The target is a bacterial protein of the endoribonuclease L-PSP family. Its binding site centres on the exposed face of a helix rich in small residues, bordered by a strand that presents an arginine and by loops that carry several aspartates.

The target sequence is: MQKIDRVPSGHAGRSRSCAYADLIWTVATSPDTSLDIAGQTHQALNSLSASLAGLGSDHSRMLSALILLADMRDKPLVDEIWAQWIGDDPQHWPQRACYGVDLGGKLLIEIIVTAVLGSADGA

The binder is an antibody Fv, and its starting heavy and light chains are: VH: QVQLVQSGAEVKKPGASVKVSCKAFGYTFTEYYMHWVRQAPGQGLEWVGWIDIEYDWPRYAQKFQGRVTMTRDTSISTAYMELSRLRSDDTAVYYCARMNDYGPLTLASWGQGTMVTVSS VL: DIQMTQSPSSVSASVGDRVTIACQASQYIGSDLNWYQQRPGKAPQLLIYKASSLQSGVPSRFSGSGSGTDFTLTINSLQPEDFATYYCQQGLQLPLTFGGGTKLEIK

Co-folded model of the target and the binder:
């Protein structure tokens, strides 16, 4: 029976990340919700990058990404920032969806990701 | 202003251990990962590992796995790196470095370095 | 691990010259490439992050370019204080890996 690796979130009842077998589940938000959508998007992507790296993965190994926005009018700007961050190699792009939803408070973006473990030794 | 102040130089014999400290100033210590990087005399830079300060969760380069321990004390904003079973080729300057605001794998602020000399 | 190859290993130049330093990654790293300056006896200092973004306080004579696997650091109008060793570093994945360094000597 394989163990589930869990990364704490700082909130009771939930983990920031879990890993099991070759799979990773993680969620990222902006630690500073006073920032505008561009700032919160950059911070969420930085948090995502750190979580993936800490578990032995990286953003080129994502399977799926779900982007939740407080305001869908922000999607064009978020798409620009995402494109710069994910890069231009289609072999590195996750399946992605983007929905509008009430996130509460000043939170403008939340990103939910599944990814695979593994080093980039397969280059 | 971000400042990282490291403990002083150490001279050790092979087989001993060393613990280097890195005290952080000018930012919220728990919000940033801390990296450790070393540089042997006349050589380049080599990553030793990092630690998630908030959750006390380190990751080490493979070559140091089993010999290095990274810890922190959030009450005094101090990170530590301990390297055990020292060998002469562990002689190096050891730096702590804080991650950048725009990427966790970018090293924006560096300590002054701690020279660790291992000689018989 | 992603290997980083720097060239040249050293260069001599005069004040006012334009110098370029190359860095190559063993696999695609997108724009996740950082440049550091290390003056003799000092800690490294971040110059450029994300391939082309200039760190706060770094003079505009420094610039970075490239993406994917090939990157360049350019110093325009070389100054006496630019005498240092320069390192590239990939920031895509752990472990962090650095180029071997380029020592810039000023005549």
């Amino acid at each position: 029976m394989q163990k589930i690796d869990r990364v704490p979130s700082g909130h009771a009842g939930r983990s920031r990340s879990c890993a099991y077998a070759d799979l990773i589940w993680t969620v990222a938000t902006s630690p500073d919700t006073s920032l505008d959508i561009a700032g919160q998007t950059h911070q969420a992507l930085n948090s995502l990058s750190a979580s993936l790296a800490g578990l032995g993965s990286d953003h080129s190994r994502m399977l799926s990404a779900l982007i939740l926005l407080a305001d869908m009018r922000d999607k064009p700007l978020v798409d620009e920032i995402w494109a710069q961050w994910i890069g231009d190699d289609p072999q590195h792009w996750p399946q992605r969806a983007c929905y509008g939803v009430d996130l509460g408070g000043k939170l403008l973006i939340e990103i939910i990701v599944t990814a695979v473990l593994g080093s980039a030794d397969g280059a | 202003q971000v400042q990282l102040v490291q403990s002083g130089a150490e001279v050790k014999k092979p087989g001993a251990s060393v613990k280097v400290s890195c005290k952080a100033f000018g930012y919220t210590f728990t919000e940033y990962y801390m990296h450790w990087v070393r540089q042997a005399p006349g050589q380049g830079l080599e990553w030793v590992g990092w630690i998630d300060i908030e959750y006390d969760w380190p990751r080490y380069a493979q070559k140091f796995q089993g010999r290095v321990t990274m810890t922190r004390d959030t009450s005094i904003s101090t990170a530590y790196m301990e390297l055990s079973r020292l060998r002469s080729d562990d002689t190096a300057v050891y730096y702590c470095a804080r991650m950048n605001d725009y990427g966790p794998l970018t090293l924006a602020s560096w300590g002054q370095g701690t020279m660790v000399t291992v000689s018989s | 691990d992603i290997q980083m190859t720097q060239s040249p290993s050293s260069v001599s130049a005069s004040v006012g010259d334009r110098v370029t330093i190359a860095c190559q990654a063993s696999q695609y790293i997108g724009s996740d490439l950082n440049w550091y300056q290390q003056r003799p006896g000092k800690a490294p200092q971040l110059l450029i992050y994300k391939a082309s973004s200039l760190q706060s306080g770094v003079p505009s004579r420094f610039s970075g370019s490239g993406s994917g696997t090939d990157f360049t650091l350019t110093i325009n109008s070389l100054q006496p204080e630019d005498f240092a060793t320069y390192y590239c570093q990939q920031g895509l994945q752990l472990p962090l890996t650095f180029g071997g360094g380029t020592k810039l000597e000023i005549k």

Residues are numbered sequentially along each chain, not by an antibody convention. Every structure here is computed, and every statement about binding is inferred from those models, with nothing measured. Each mutant is compared with the parent sequence, meaning the best design up to that point.

The first mutant has phenylalanine in place of heavy Tyr33, a CDR-H1 residue that rests against Ala50 of the target helix. This mutant is predicted to bind no differently, and the parent sequence is kept. Phenylalanine meets Ala50 just as tyrosine does, which suggests that the ring is sufficient for this contact.

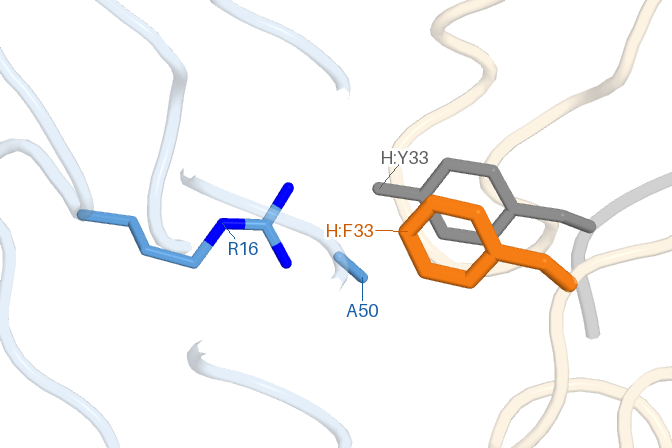
Phenylalanine (orange) in place of heavy Tyr33 (gray), with target Arg16 and Ala50 in blue. Here and below, any dashes link polar atoms that lie close in one sampled model; the text counts only contacts that most of the models share.

The second mutant has aspartate in place of heavy Tyr55, in CDR-H2. The tyrosine lies against target Ser9, Gly10 and Arg16 and forms a hydrogen bond to the Ser9 backbone. In silico, affinity improves, and this mutant becomes the parent sequence.

The aspartate still touches Ser9, bonds to the Gly10 backbone and forms a salt bridge with Arg16. Heavy Tyr33 and Trp57 now reach that arginine too, while heavy Trp50 and Arg59 lose contacts with target Ala53. In this background, the gain may come from the paired charges, the adjustment of the neighbours, or both.

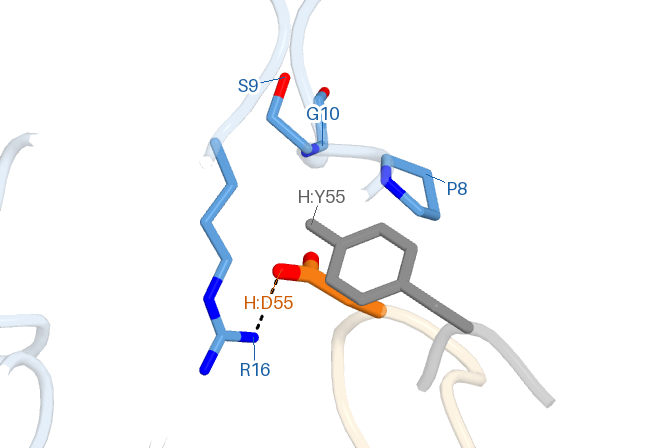
Aspartate in place of heavy Tyr55, beside target Ser9, Gly10 and Arg16.

The next mutant combines glycine in place of heavy Glu31, tyrosine in place of heavy Trp57 and tyrosine in place of light Leu94. In the parent, Glu31 sits near the like charge of target Asp32, Trp57 contacts target Val7, Arg16 and Gly54, and Leu94 touches target Ala53. Should these replacements be made, recognition of the target is expected to deteriorate sharply, so none is retained. The model yields no reliable bound arrangement, and this mutant alone cannot show which replacement is responsible.

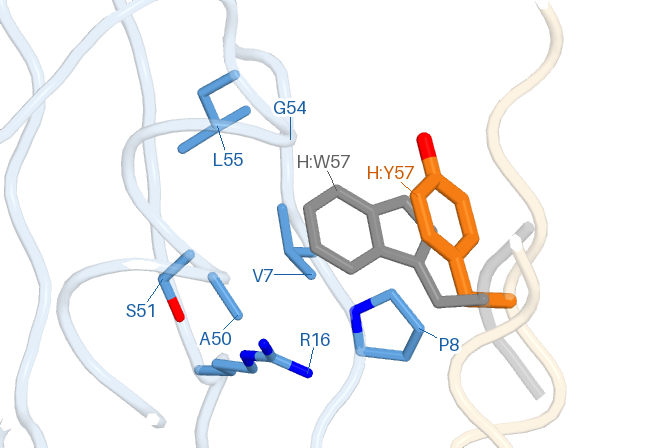
Tyrosine in place of heavy Trp57, laid onto the parent's pose near target Val7, Arg16 and Gly54.

Now consider arginine in place of light Leu94, the CDR-L3 residue that meets target Ala53. Predicted recognition is far poorer than in the parent sequence, and leucine stays. The antibody cannot be placed with confidence. A likely reason is that the methyl group of alanine suits a compact nonpolar partner and offers nothing to a long, charged one.

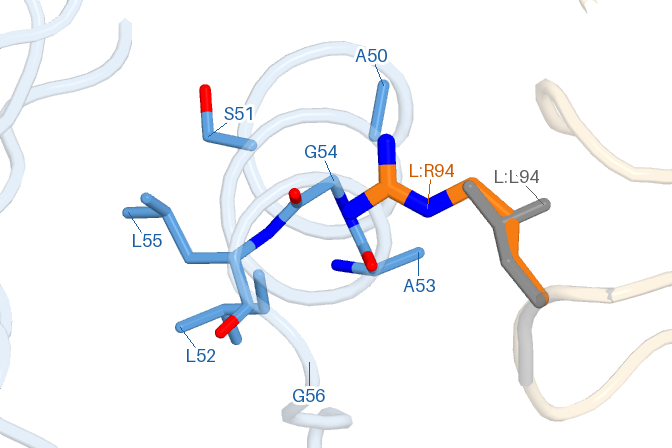
Arginine in place of light Leu94, superimposed on the parent's pose beside target Ala53 and Gly54.

Another mutant has methionine in place of heavy Trp57, whose indole spans target Val7, Arg16 and Gly54. Carrying this replacement, the modelled complex appears much less stable, and the parent sequence stands. No trustworthy contacts can be read from the model. Methionine is hydrophobic, but its narrow, flexible chain probably cannot cover the strand and the end of the helix as a broad ring does.

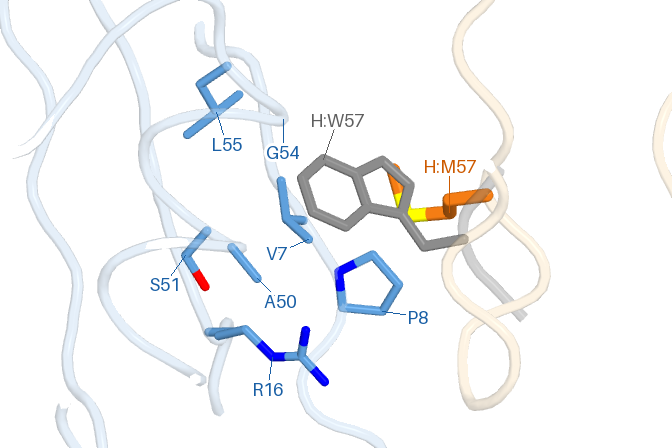
Methionine in place of heavy Trp57, with target Val7, Arg16, Gly54 and Leu55.

Two positions along, serine is put in place of heavy Arg59, which lies against target Gly54 and donates a hydrogen bond to its backbone. The prediction flags this mutant as probably far looser than the parent sequence, and it is set aside. Its binding geometry is uncertain, but serine is presumably too short to reach the backbone that arginine engages.

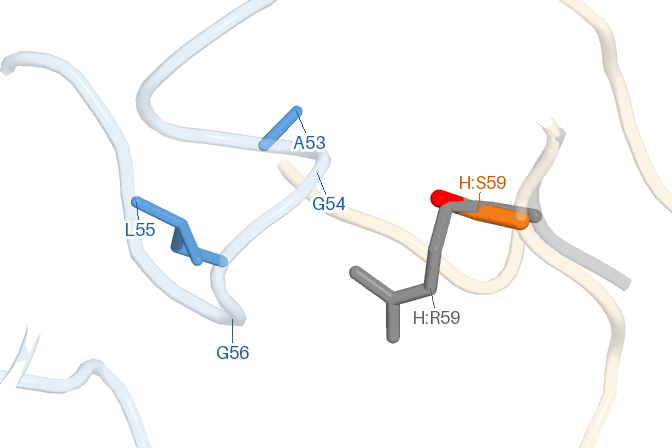
Serine in place of heavy Arg59, near target Ala53, Gly54, Leu55 and Gly56.

Tyrosine in place of heavy Trp57 is next examined alone, again altering the contact with target Val7, Arg16 and Gly54. The mutant is predicted to bind far worse, so tryptophan remains. No dependable pose emerges. Taken with the methionine result, this suggests that the site needs the size and shape of the indole, beyond mere aromatic or nonpolar character. This replacement could also account for the earlier triple mutant, although it does not clear the other two.

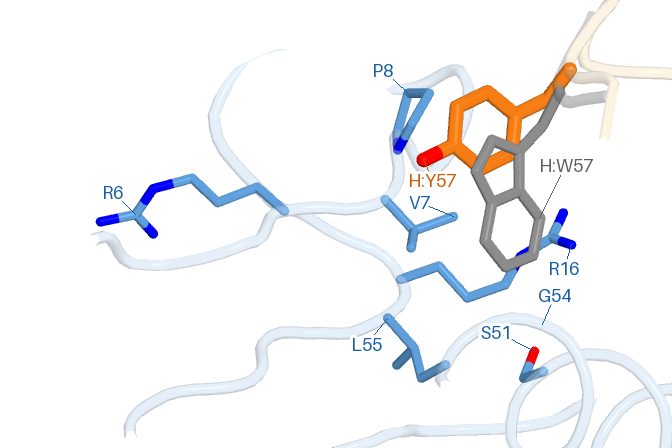
Tyrosine in place of heavy Trp57, among target Val7, Arg16, Ser51, Gly54 and Leu55.

The following mutant has asparagine in place of heavy Tyr33, arginine in place of heavy Asp55 and serine in place of light Leu92. Tyr33 bonds to target Arg16 and touches Ala50; Asp55 pairs with the same arginine and contacts target Ser9 and Gly10; Leu92 rests on target Asp58. Computed affinity declines steeply relative to the parent sequence, which is retained. The model settles on no convincing complex. An arginine facing target Arg16 may be repelled, but that effect cannot be separated from the loss of the other two side chains.

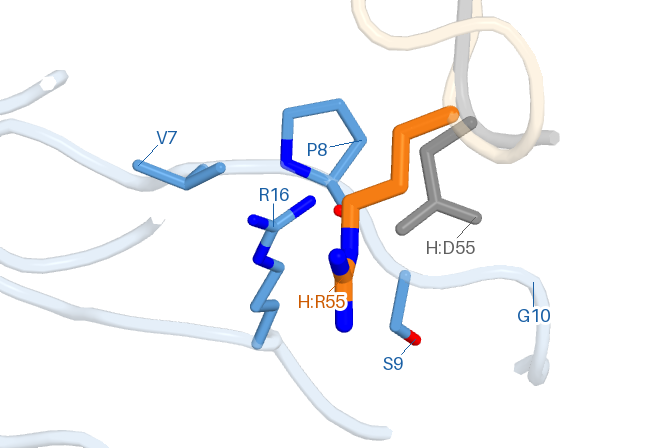
Arginine in place of heavy Asp55, overlaid on the parent's pose with target Ser9, Gly10 and Arg16.

In CDR-H3, glutamine is put in place of heavy Gly103, whose backbone forms a hydrogen bond with target Asn46. With this replacement, recognition is expected to deteriorate, and glycine is kept. The glutamine only grazes Asn46, and the backbone bond is gone. Glycine may allow a loop shape or a close approach to the helix that a larger residue hinders.

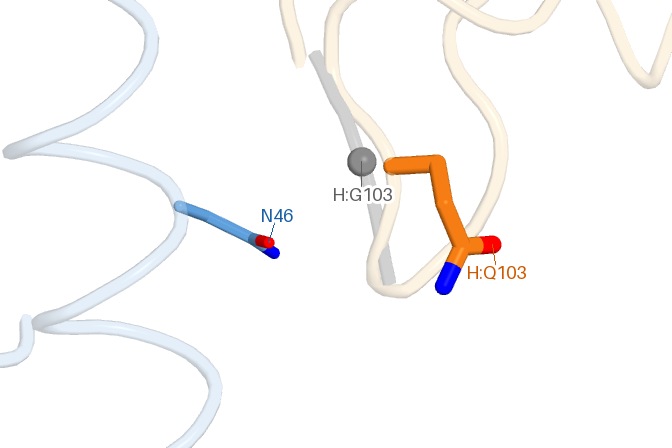
Glutamine in place of heavy Gly103, next to target Asn46.

The next mutant has phenylalanine in place of heavy Glu31, the carboxylate that lies close to target Asp32. Predicted recognition is greatly improved, and this mutant becomes the parent sequence. The ring lies against target Pro31 and Asp32, and elsewhere light Gln27 gains contacts with target Ser119 and Asp121. The replacement probably helps in two ways, removing a repulsion between negative charges and giving the proline a flat, nonpolar partner.

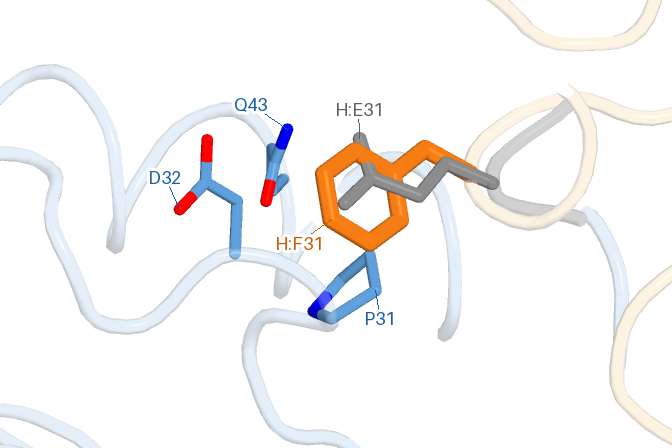
Phenylalanine in place of heavy Glu31, with target Pro31, Asp32 and Gln43.

In CDR-L1, leucine is put in place of light Asp32, which makes only glancing contact with target His59. The modelled complex appears far less stable than that of the parent sequence, and the aspartate is retained. No reliable pose is obtained, and so slight a contact does not explain so large a loss. The aspartate may matter as a polar neighbour for the histidine or as a support for nearby antibody loops.

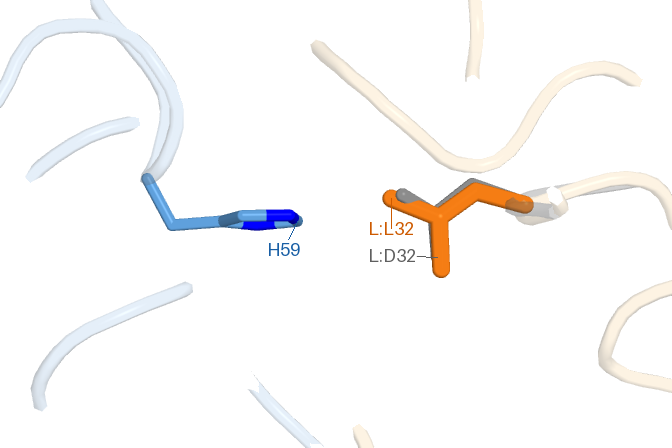
Leucine in place of light Asp32, laid onto the parent's pose beside target His59.

Three heavy chain replacements are then combined: phenylalanine in place of Asp55, arginine in place of Gly103 and proline in place of Leu105. Asp55 touches target Ser9 and pairs with Arg16, the Gly103 backbone bonds to target Asn46, and Leu105 covers target Ala53. By prediction, this mutant is probably much looser than the parent sequence, and it is dropped. Its contacts cannot be assigned with confidence. The glutamine mutant makes position 103 a suspect, and proline may distort the same loop, but no cause is isolated.

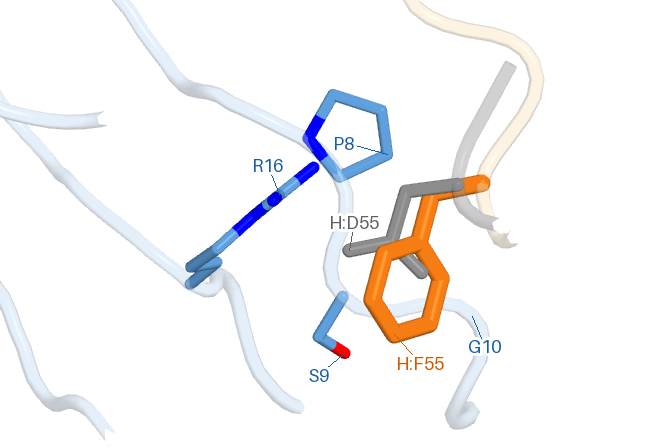
Phenylalanine in place of heavy Asp55, near target Ser9, Gly10 and Arg16.

A different combination has aspartate in place of heavy Phe31, glutamate in place of heavy Trp57 and leucine in place of light Gln93. In the current parent, Phe31 lies on target Pro31 and Asp32, Trp57 reaches target Val7, Arg16, Ser51, Gly54 and Leu55, and Gln93 bonds to target Asp58 and Ser119. The mutant is predicted to bind far worse and is not carried forward. No credible bound structure results. Losing the tryptophan may be enough, given the single replacements there, and returning a negative charge to position 31 could add to the cost.

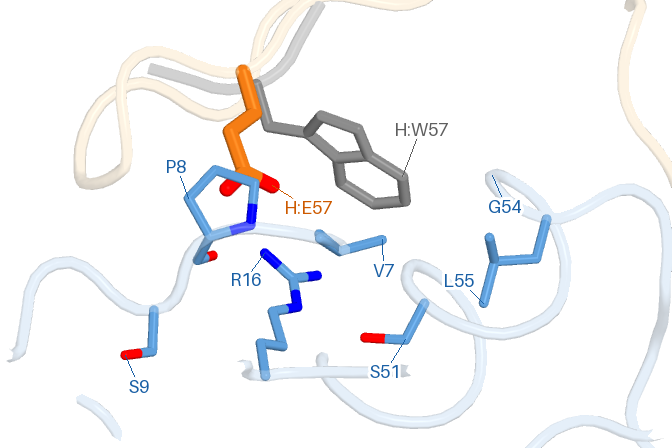
Glutamate in place of heavy Trp57, superimposed on the parent's pose with target Val7, Arg16, Ser51, Gly54 and Leu55.

Consider next tyrosine in place of heavy Leu105, which sits against target Ala53. In silico, affinity falls far below that of the parent sequence, so leucine stays. The model gives no firm placement for the antibody. Because heavy Leu105 and light Leu94 converge on the same alanine, there is plausibly little room for a long, rigid ring.

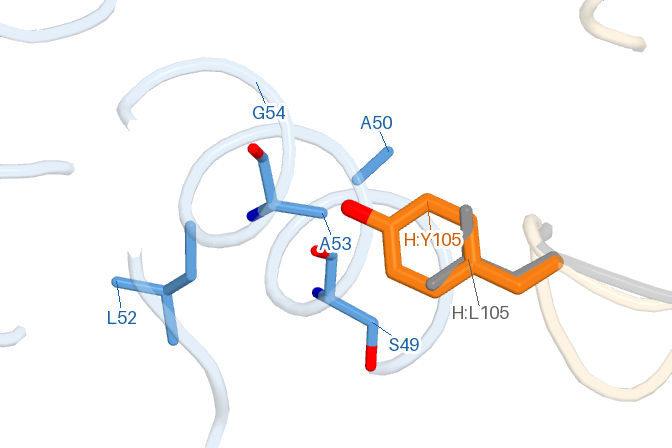
Tyrosine in place of heavy Leu105, overlaid on the parent's pose near target Ser49, Ala50 and Ala53.

Another mutant carries tyrosine in place of heavy Phe31, alanine in place of heavy Pro104 and arginine in place of light Gln93. Phe31 contacts target Pro31 and Asp32, Pro104 rests on target Asn46, Ser49 and Ala50, and Gln93 bonds to target Asp58 and Ser119. Should all three be made, recognition is expected to improve, and together they enter the parent sequence.

Heavy Tyr31 preserves the contacts of the phenylalanine, and heavy Ala104 keeps Asn46 and Ala50 but not Ser49. Light Arg93 forms a salt bridge with target Asp58, touches Ser57 and bonds to the Gly56 backbone, while neither it nor light Gln27 now bonds to Ser119. The new charge pair is a reasonable explanation, but the gain can be credited only to the set.

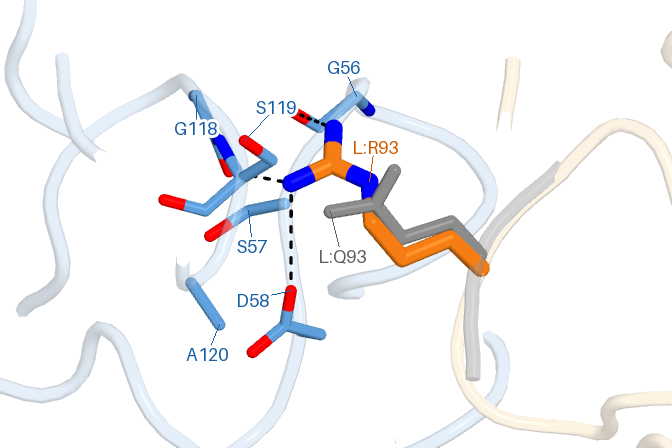
Arginine in place of light Gln93, with target Gly56, Ser57, Asp58 and Ser119.

On this background, tyrosine is put in place of heavy Asp55, restoring the starting residue where aspartate touches target Ser9 and pairs with Arg16. Predicted recognition is about equal to that of the parent sequence, which keeps its aspartate. Tyrosine recovers its original contacts with Ser9, Gly10 and Arg16. Heavy Tyr33 and Trp57 disengage from Arg16 and light Arg93 loses its bond to Gly56, but the light chain gains contacts with target Trp85 and Asp89. These exchanges may balance, so the earlier advantage of aspartate seems to depend on the surrounding sequence.

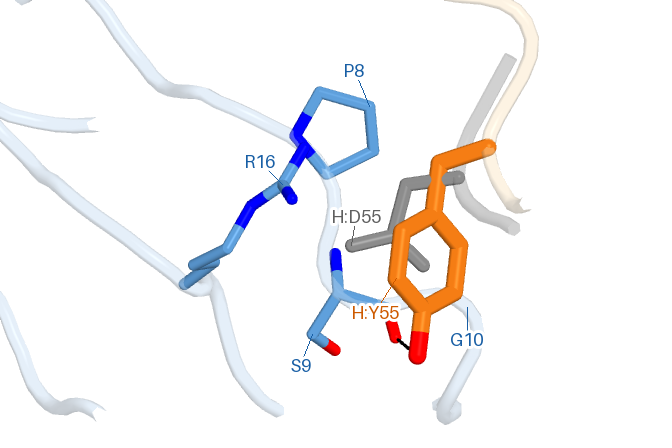
Tyrosine in place of heavy Asp55, beside target Pro8, Ser9, Gly10 and Arg16.

Back in CDR-H3, asparagine is put in place of heavy Asp101, whose backbone bonds to target Asn46. The modelled complex appears about as stable as before, and the parent sequence is unchanged. The asparagine lies against target Gln43. Heavy Gly103 and Ala104 lose their contacts with the helix, while heavy Leu105 gains one with target Ala50. Apparently neither the charge at position 101 nor these particular bonds to Asn46 are indispensable.

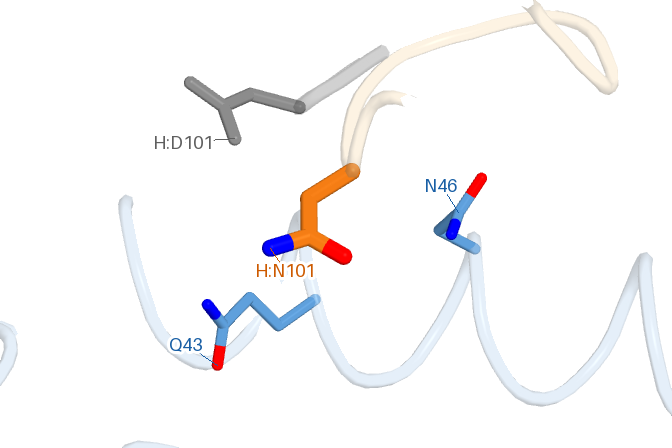
Asparagine in place of heavy Asp101, with target Gln43 and Asn46.

The best design overall has tyrosine in place of heavy Glu31, aspartate in place of heavy Tyr55, alanine in place of heavy Pro104 and arginine in place of light Gln93. It is predicted to bind far better than the starting antibody, and its interface is modelled with confidence.

Its sequence is: VH: QVQLVQSGAEVKKPGASVKVSCKAFGYTFTYYYMHWVRQAPGQGLEWVGWIDIEDDWPRYAQKFQGRVTMTRDTSISTAYMELSRLRSDDTAVYYCARMNDYGALTLASWGQGTMVTVSS VL: DIQMTQSPSSVSASVGDRVTIACQASQYIGSDLNWYQQRPGKAPQLLIYKASSLQSGVPSRFSGSGSGTDFTLTINSLQPEDFATYYCQQGLRLPLTFGGGTKLEIK

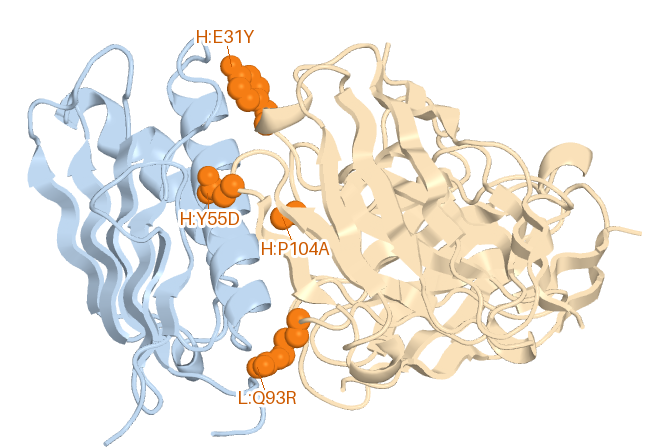
The whole final complex, with the target pale blue, the antibody pale orange and the side chains that differ from the start as orange spheres.

At the centre of this site, the predictions favor a close fit around the small residues of the target helix. They call for tryptophan at heavy 57 to span helix and strand, arginine at heavy 59 to reach the backbone of target Gly54, and leucines at heavy 105 and light 94 to cover target Ala53. Glycine is preferred at heavy 103, and aspartate at light 32, which in the final model forms a hydrogen bond with target His59.

Around this centre, the clearest predicted gain comes from an aromatic ring at heavy 31, against target Pro31 and Asp32. Aspartate at heavy 55 joins heavy Asp52 in pairing with target Arg16, although tyrosine serves about as well in the final background. Arginine at light 93, facing target Asp58, is favored as part of a set with heavy Tyr31 and Ala104. Heavy 33 and 101 each tolerate the conservative replacement tried. The predictions argue against an acid at heavy 31, smaller side chains at heavy 57 or 59, a nonpolar residue at light 32, and added bulk or charge where the antibody lies closest to the helix.